Designing a nanobody against a Kineococcus cupin

Our target is a cupin 2 conserved barrel domain protein from Kineococcus. The site is a stretch of short strands and the loop between them, together with neighbouring loops, and our binder is a nanobody of 123 residues. Every structure and outcome here is a computed prediction, untested by experiment.

Here is the target: MGTGRARPAQEFAEPAGPWVPAPAPARGVWNRVLGGEGDDAALLQRYEPGGTSGTEVLRHEHWEEVYVLSGALTDLTSGVVATAGTYAFRPPGMPHGPYRSEGGWEALVTTCPAAATTRPAAAD

And here is the starting binder: QVQLVESGGGLVQAGGSLRLSCAASGSISGPFIMGWYRQAPGKERELVAAITSDDITAYADSVKGRFTISRDNAKNTVYLQMNSLKPEDTAVYYCNFRPMRVNVPPSEIDSYWGKGTPVTVSS

The two are predicted to dock like this:
């Protein structure tokens, strides 16, 4: 049947993969893939103290969810400061950020390809 | 309450420059973000540039390298230097002030807007 991308099942285990720096222009931002790849993945994202996504507003062509695990992240456009226990859901193309963390920040991030889901778009 | 007074808009030829100013007054305390948004006819209002009370800046892709946002700490004034202007930069430009707030939705953060200053870039 469908052979797009199958994501293998995973059980409880400590993450084994490396922390990989996020692409420029981000500085002090790291990703660690927990499962999947590309725009169909779950990963940990970490901002070092002083970490930044850069100076431009971000837009992704995938669905994105974020659950904050620790620290504080400032959205320089909205004024929101996001700390542990908060959640964001972003449809493809949604503008957000840019971000900075003065003290460090970590979150679980999941992504899903735009064509792979019927999730609602951003508010009409 | 925060009041915003804008100036510097007008008519300019493509390739030219303008400098917008926005002076903020009133009850200003704690961390905040000021910025410039623009709205062209038939389009949504969009962020052009923002600057925090700690001088961290952000720019929309369409203006990066051409526009510079800056702030005068002593006067609570924000400037937008617009160079290499193009006809697609034609819009009404609005100054915005927004406090920084922890763990609230953006819709719950009070926002203060200027009246807008028109910018027309002729070809």
């Amino acid at each position: 049947m469908g052979t797009g991308r199958a994501r293998p099942a995973q059980e409880f285990a400590e993450p084994a993969g490396p922390w990989v720096p996020a692409p420029a222009p981000a500085r002090g931002v790291w990703n660690r893939v927990l499962g999947g790849e590309g725009d169909d993945a779950a990963l940990l994202q970490r901002y070092e103290p002083g970490g930044t996504s850069g100076t431009e507003v971000l837009r992704h062509e995938h669905w994105e969810e974020v659950y904050v695990l620790s620290g504080a992240l400032t959205d320089l456009t909205s004024g929101v400061v996001a700390t542990a226990g908060t959640y964001a859901f972003r449809p493809p193309g949604m503008p957000h950020g840019p971000y900075r963390s003065e003290g460090g920040w970590e979150a679980l991030v999941t992504t899903c390809p735009a064509a792979a889901t019927t999730r609602p778009a951003a508010a009409d | 309450q925060v009041q915003l007074v804008e100036s510097g808009g007008g008519l300019v030829q493509a390739g030219g420059s303008l400098r917008l100013s926005c002076a903020a007054s009133g009850s200003i305390s704690g961390p905040f973000i000021m910025g410039w948004y623009r709205q062209a006819p038939g389009k949504e209002r969009e962020l052009v540039a923002a600057i925090t009370s700690d001088d961290i800046t952000a720019y929309a892709d369409s203006v990066k390298g051409r526009f510079t946002i800056s702030r005068d700490n002593a006067k609570n004034t924000v400037y937008l230097q617009m160079n290499s202007l193009k006809p697609e930069d034609t819009a009404v430009y609005y100054c915005n002030f927004r406090p920084m707030r922890v763990n609230v939705p953006p819709s719950e953060i009070d926002s203060y807007w200027g009246k807008g200053t028109p910018v027309t870039v002729s070809s």

Numbering runs sequentially along each chain, with no antibody scheme. At the start, the binder's CDR3 loop lies along target Ser78 to Thr83, while CDR1 and CDR2 meet target Leu76. Each round makes one or more swaps in the best design so far, which we call the reference.

Round 1. The swap p.Ile56Tyr, placed in the starting binder, favorably shifts predicted binding. In CDR2, isoleucine rests against target Leu76 and Arg100, whereas tyrosine concentrates on the arginine, lying against it and adding a hydrogen bond. An aromatic ring plausibly suits arginine's flat, charged end. This design becomes the reference.

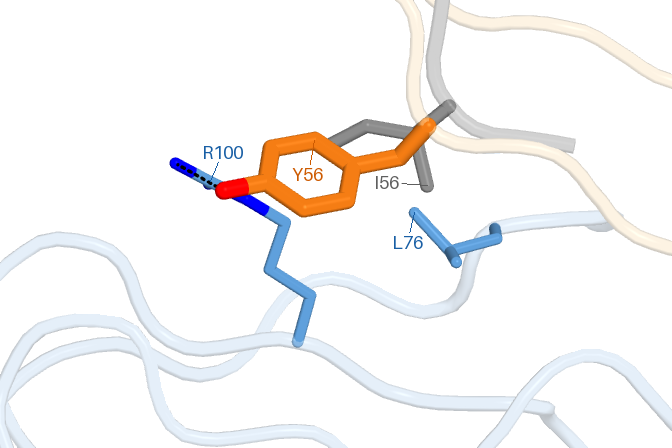
Here is p.Ile56Tyr beside target Leu76 and Arg100, with the old side chain gray, the new one orange and target residues blue. Here and below, any dashes link polar atoms that lie close in one sampled model; only those that persist from model to model count as bonds in the text.

Round 2. Predicted binding after p.Arg101Met + p.Ile109Leu deteriorates. In CDR3, methionine keeps the backbone hydrogen bonds to target Gly79 and Val81, while leucine holds target Val80 but lets go of Gly79. Binder Ile33 picks up that glycine, and binder Arg98 loses its hydrogen bond to target Thr77. We cannot divide the blame between the swaps, and we keep neither.

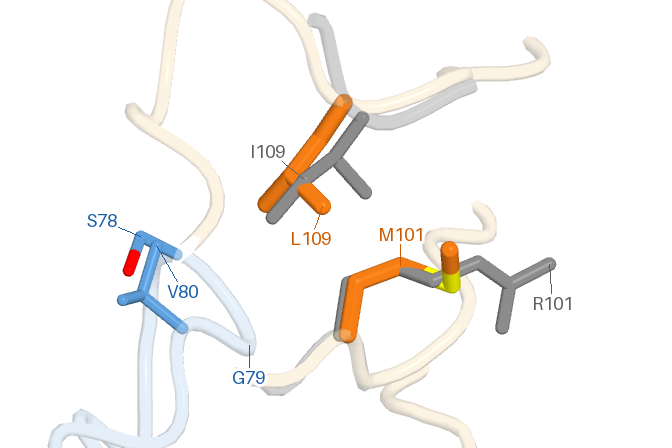
The pair p.Arg101Met + p.Ile109Leu appears with target Ser78, Gly79 and Val80.

Round 3. Should the binder carry p.Ile33Tyr, its affinity is expected to fall sharply. This CDR1 isoleucine makes a hydrophobic contact with target Leu76. With tyrosine, the binder cannot be placed reliably, so we have no new contacts to read. The ring may simply be too bulky, and isoleucine stays.

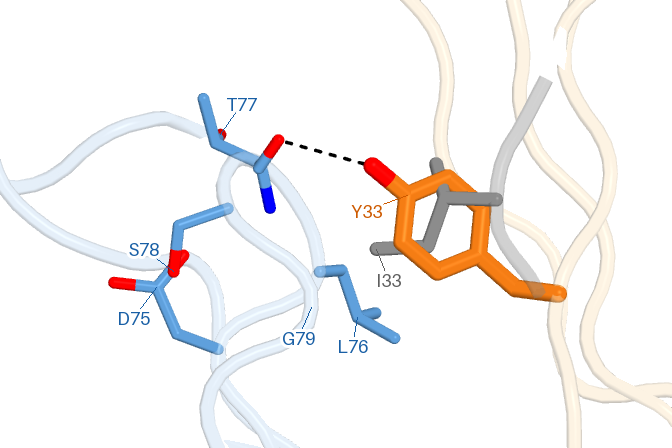
We see p.Ile33Tyr beside target Asp75 through Gly79.

Round 4. Placed in the reference, p.Arg101Thr unfavorably shifts modelled binding. The backbone bonds to target Gly79 and Val81 survive, but binder Ile109 loses touch with Gly79. Much the same happens in round 2, so arginine may help position the loop, although its own contacts run through the backbone. We keep it.

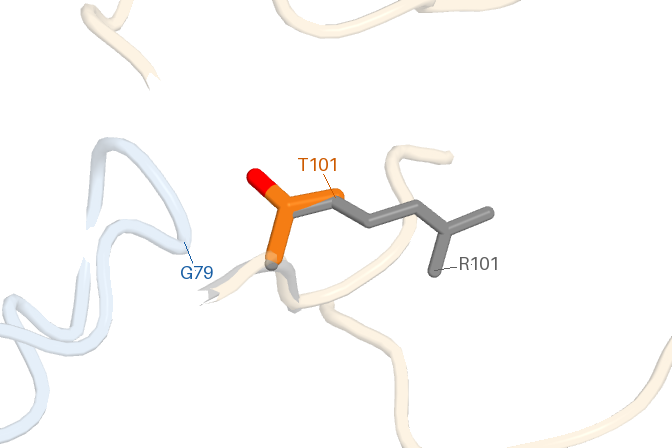
This view shows p.Arg101Thr with target Gly79.

Round 5. Computed binding after p.Pro105Ile worsens. Both residues only graze target Val80 from CDR3. Elsewhere, binder Tyr56 gains hydrogen bonds to target Thr52 and Gly54, and binder Asn103 settles against target Thr83, so the contacts do not explain the loss. Perhaps proline's rigidity supports the loop. The reference stands.

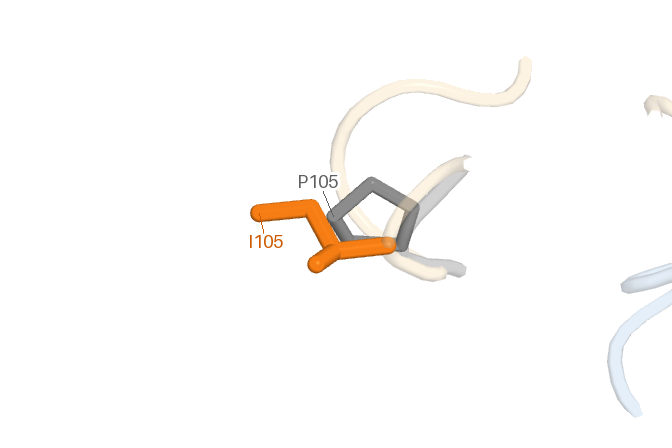
Here is p.Pro105Ile, with no target residue near enough to draw.

Round 6. Should the binder carry p.Ile33Ser, its predicted affinity will fall steeply. A small polar group replaces the hydrocarbon that meets target Leu76, and no dependable binding arrangement emerges. With both tyrosine and serine faring badly, we infer that this spot needs a medium-sized hydrophobic side chain, and we retain isoleucine.

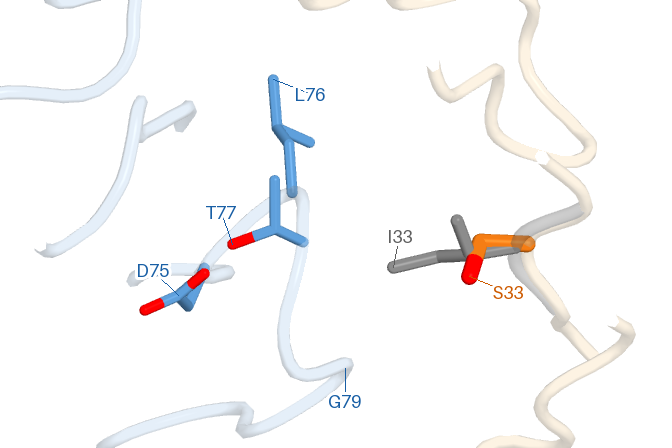
The p.Ile33Ser variant is laid onto the earlier design's pose, beside target Asp75, Leu76, Thr77 and Gly79.

Round 7. Putting p.Tyr56Phe into the reference leaves predicted binding about where it was. Phenylalanine gives up the hydrogen bond to target Arg100 but lies against both that residue and Leu76, while binder Tyr59 gains a backbone bond to target Val57. This suggests that the ring matters more than its hydroxyl. Tyrosine remains in the reference.

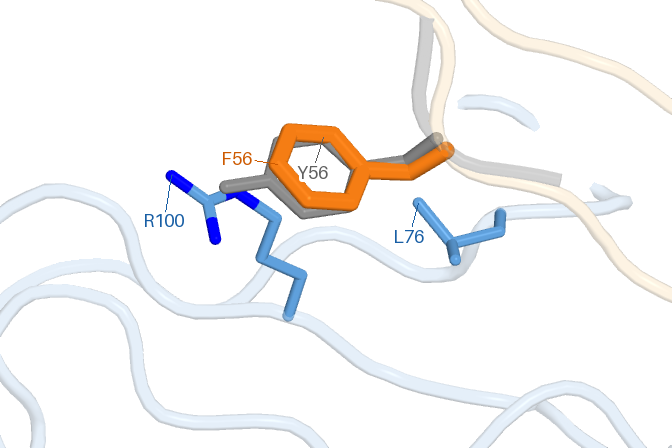
We see p.Tyr56Phe next to target Leu76 and Arg100.

Round 8. Modelled binding after p.Arg98Lys + p.Met100Leu improves. In CDR3, lysine does what arginine did, bonding to the backbone of target Thr77 and leaning on Ser78. Leucine keeps methionine's contact with target Thr74 and also reaches Gly79. Its branched, less flexible side chain may fit more snugly, but neither swap is tested alone. Both go forward.

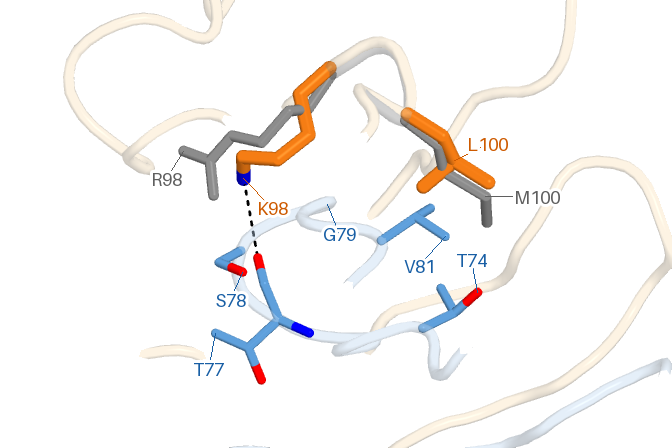
The pair p.Arg98Lys + p.Met100Leu appears with target Thr74, Thr77, Ser78, Gly79 and Val81.

Round 9. With p.Ile109Gln, the binder's affinity is expected to fall. Isoleucine covers target Gly79 and Val80, whereas glutamine forms hydrogen bonds to the backbone of target Ser78 and Gly79. Binder Leu100 also gains contact with target Val81. Apparently these gains do not repay the lost hydrophobic cover and the cost of stripping water from an amide. We drop the swap.

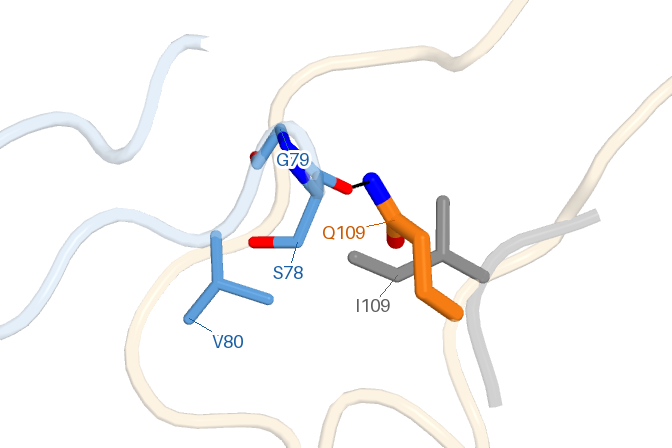
Here is p.Ile109Gln beside target Ser78, Gly79 and Val80.

Round 10. Placed in the reference, p.Asn103Leu shifts predicted binding very unfavorably. This CDR3 asparagine pairs its backbone with target Val81, hydrogen bonds to both backbone and side chain of target Thr83, and nestles against Thr83 and Thr86. Leucine yields no trustworthy complex, probably because its side chain cannot form hydrogen bonds. Asparagine stays.

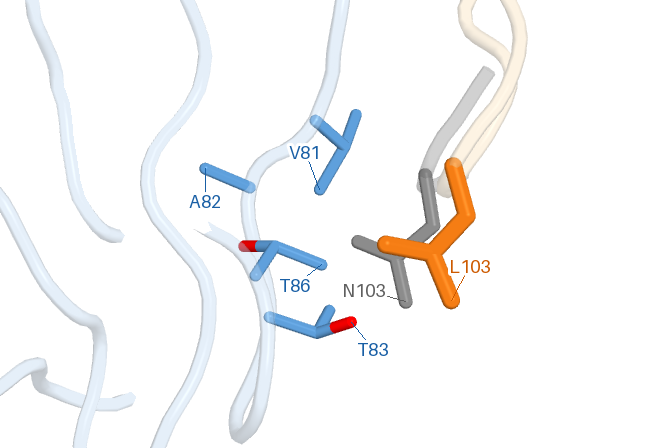
This view shows p.Asn103Leu with target Val81, Ala82, Thr83 and Thr86.

Round 11. Computed binding after p.Asn103Gln deteriorates greatly. Glutamine preserves the amide, yet the binder again finds no convincing placement. The extra carbon presumably pushes that group out of line with target Thr83, so length seems to matter along with polarity. The reference is unchanged.

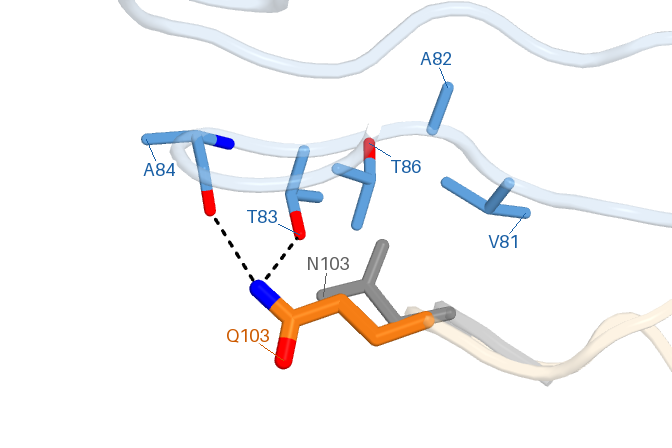
We see p.Asn103Gln beside target Val81 through Ala84, and Thr86.

Round 12. Should the binder carry p.Asn103Asp, its predicted affinity will fall, though less than with leucine or glutamine. Aspartate matches asparagine's shape and keeps the contacts with target Val81, Thr83 and Thr86, so these do not account for the decline. Partly burying a charge, or losing the amide's hydrogen bond donor, may be the cost. We stay with asparagine.

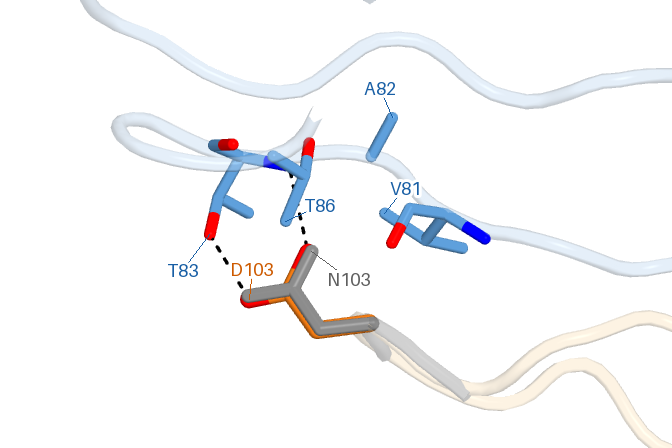
Here is p.Asn103Asp with target Val81, Ala82, Thr83 and Thr86.

Round 13. Together, p.Tyr56Thr + p.Val104Thr unfavorably shift modelled binding. Binder Thr56 touches target Leu76 and Arg100 and hydrogen bonds to the arginine, while Thr104 in CDR3, like the valine before it, only brushes target Val80. Losing the ring would fit rounds 1 and 7, but the second swap may contribute. Neither is kept.

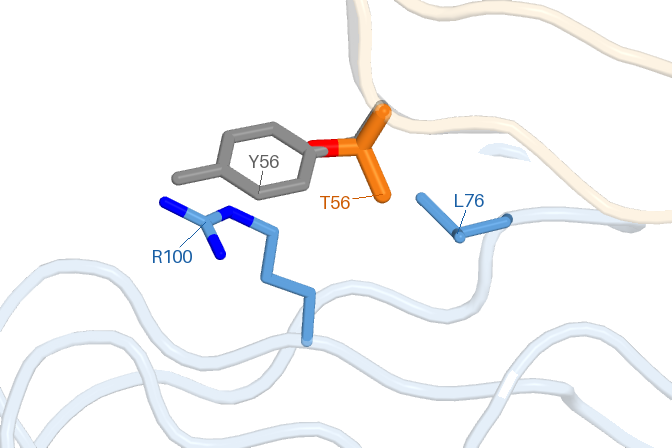
This view shows p.Tyr56Thr beside target Leu76 and Arg100.

Round 14. Predicted binding after p.Asn103Ser + p.Pro106Asp deteriorates severely, and the complex becomes too uncertain to interpret. Serine may be too short to reproduce the bonds to target Thr83, while aspartate puts a charge where the CDR3 proline rests on target Ser78 and Val80. Either could be responsible, and we discard both.

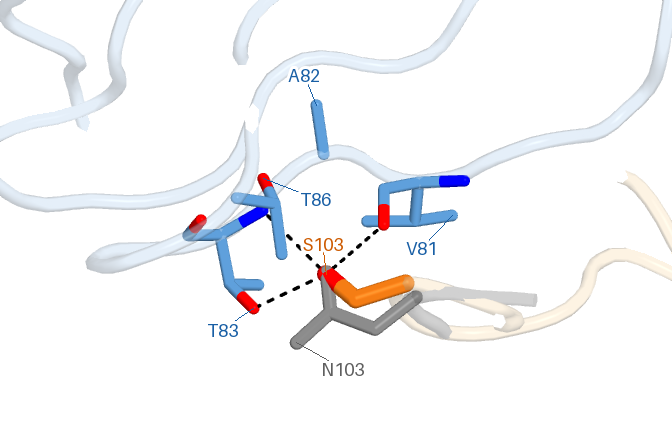
We see p.Asn103Ser with target Val81, Ala82, Thr83 and Thr86.

Round 15. Should the binder carry p.Tyr56Gln + p.Ile109Met, its affinity is expected to drop a long way. Glutamine contacts target Leu76 and Arg100, hydrogen bonding to the latter, and methionine still covers target Gly79 and Val80. However, the ring is gone, and binder Asp54 loses its salt bridge to target Arg100. Those losses may explain the result, though we cannot single out either swap. The reference holds.

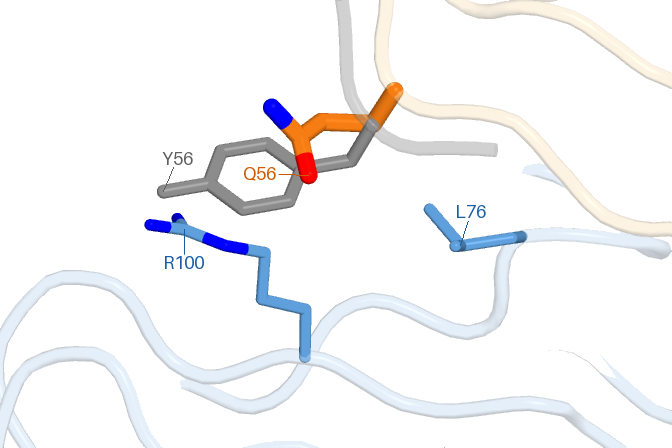
Here is p.Tyr56Gln next to target Leu76 and Arg100.

Round 16. Placed in the reference, p.Ala58Pro favorably shifts predicted binding. The CDR2 alanine sits against target Leu76 and Pro98, whereas proline only skims target Thr55 and Leu76. Binder Asp54 and Lys98 gain contact with target Glu102 and Thr77, respectively, while binder Leu47 and Lys64 cease resting on target Thr77 and Glu56. Binder Tyr59 also rearranges its hydrogen bond to target Thr55. These mixed changes offer no clear explanation, though proline may steady the loop. We keep it.

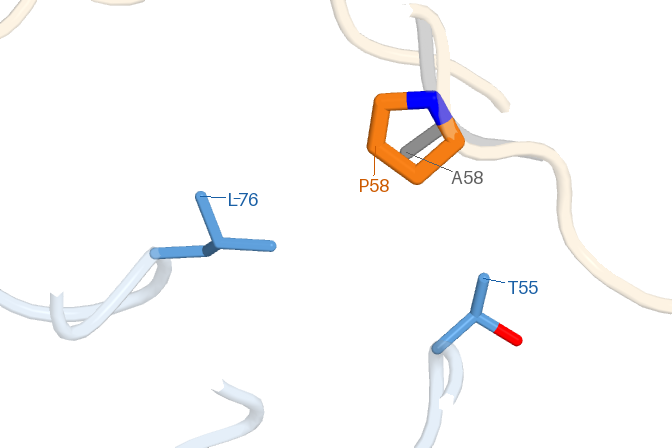
For p.Ala58Pro, the old binder is laid onto the new pose, beside target Thr55 and Leu76.

The best design overall therefore carries p.Ile56Tyr + p.Ala58Pro + p.Arg98Lys + p.Met100Leu. Its predicted binding is far better than that of the starting binder, with moderate confidence in the modelled interface.

Here is its sequence: QVQLVESGGGLVQAGGSLRLSCAASGSISGPFIMGWYRQAPGKERELVAAITSDDYTPYADSVKGRFTISRDNAKNTVYLQMNSLKPEDTAVYYCNFKPLRVNVPPSEIDSYWGKGTPVTVSS

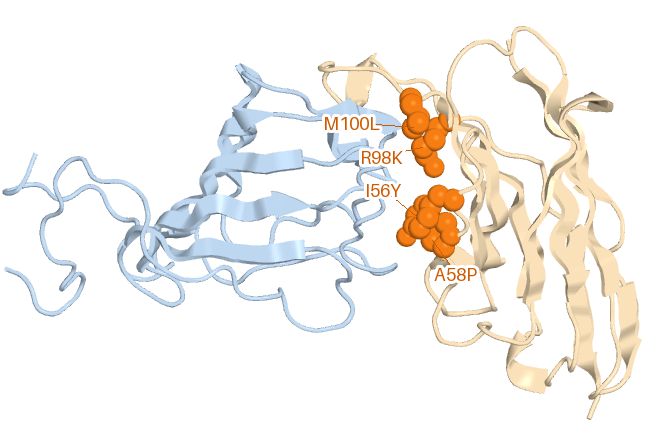
The whole final complex shows the target in pale blue and the binder in pale orange, with side chains that differ from the start as orange spheres.

So what does this target want? The predictions favor a CDR3 that pairs its backbone with target Gly79 and Val81 through binder Arg101 and Asn103, with the latter's short, neutral amide facing target Thr83. Around these bonds they favor nonpolar contact: binder Ile33 against target Leu76, and binder Ile109, alongside Pro106, over target Val80. Binder position 56 does best with an aromatic ring beside target Arg100, which also forms a salt bridge with binder Asp54. The models further prefer prolines at binder positions 58 and 105, and Lys98 with Leu100 as a pair. They argue against a bulky ring or small polar group at binder position 33, against replacing Arg101 or Asn103, and against trading the hydrophobic contact of Ile109 for extra hydrogen bonds.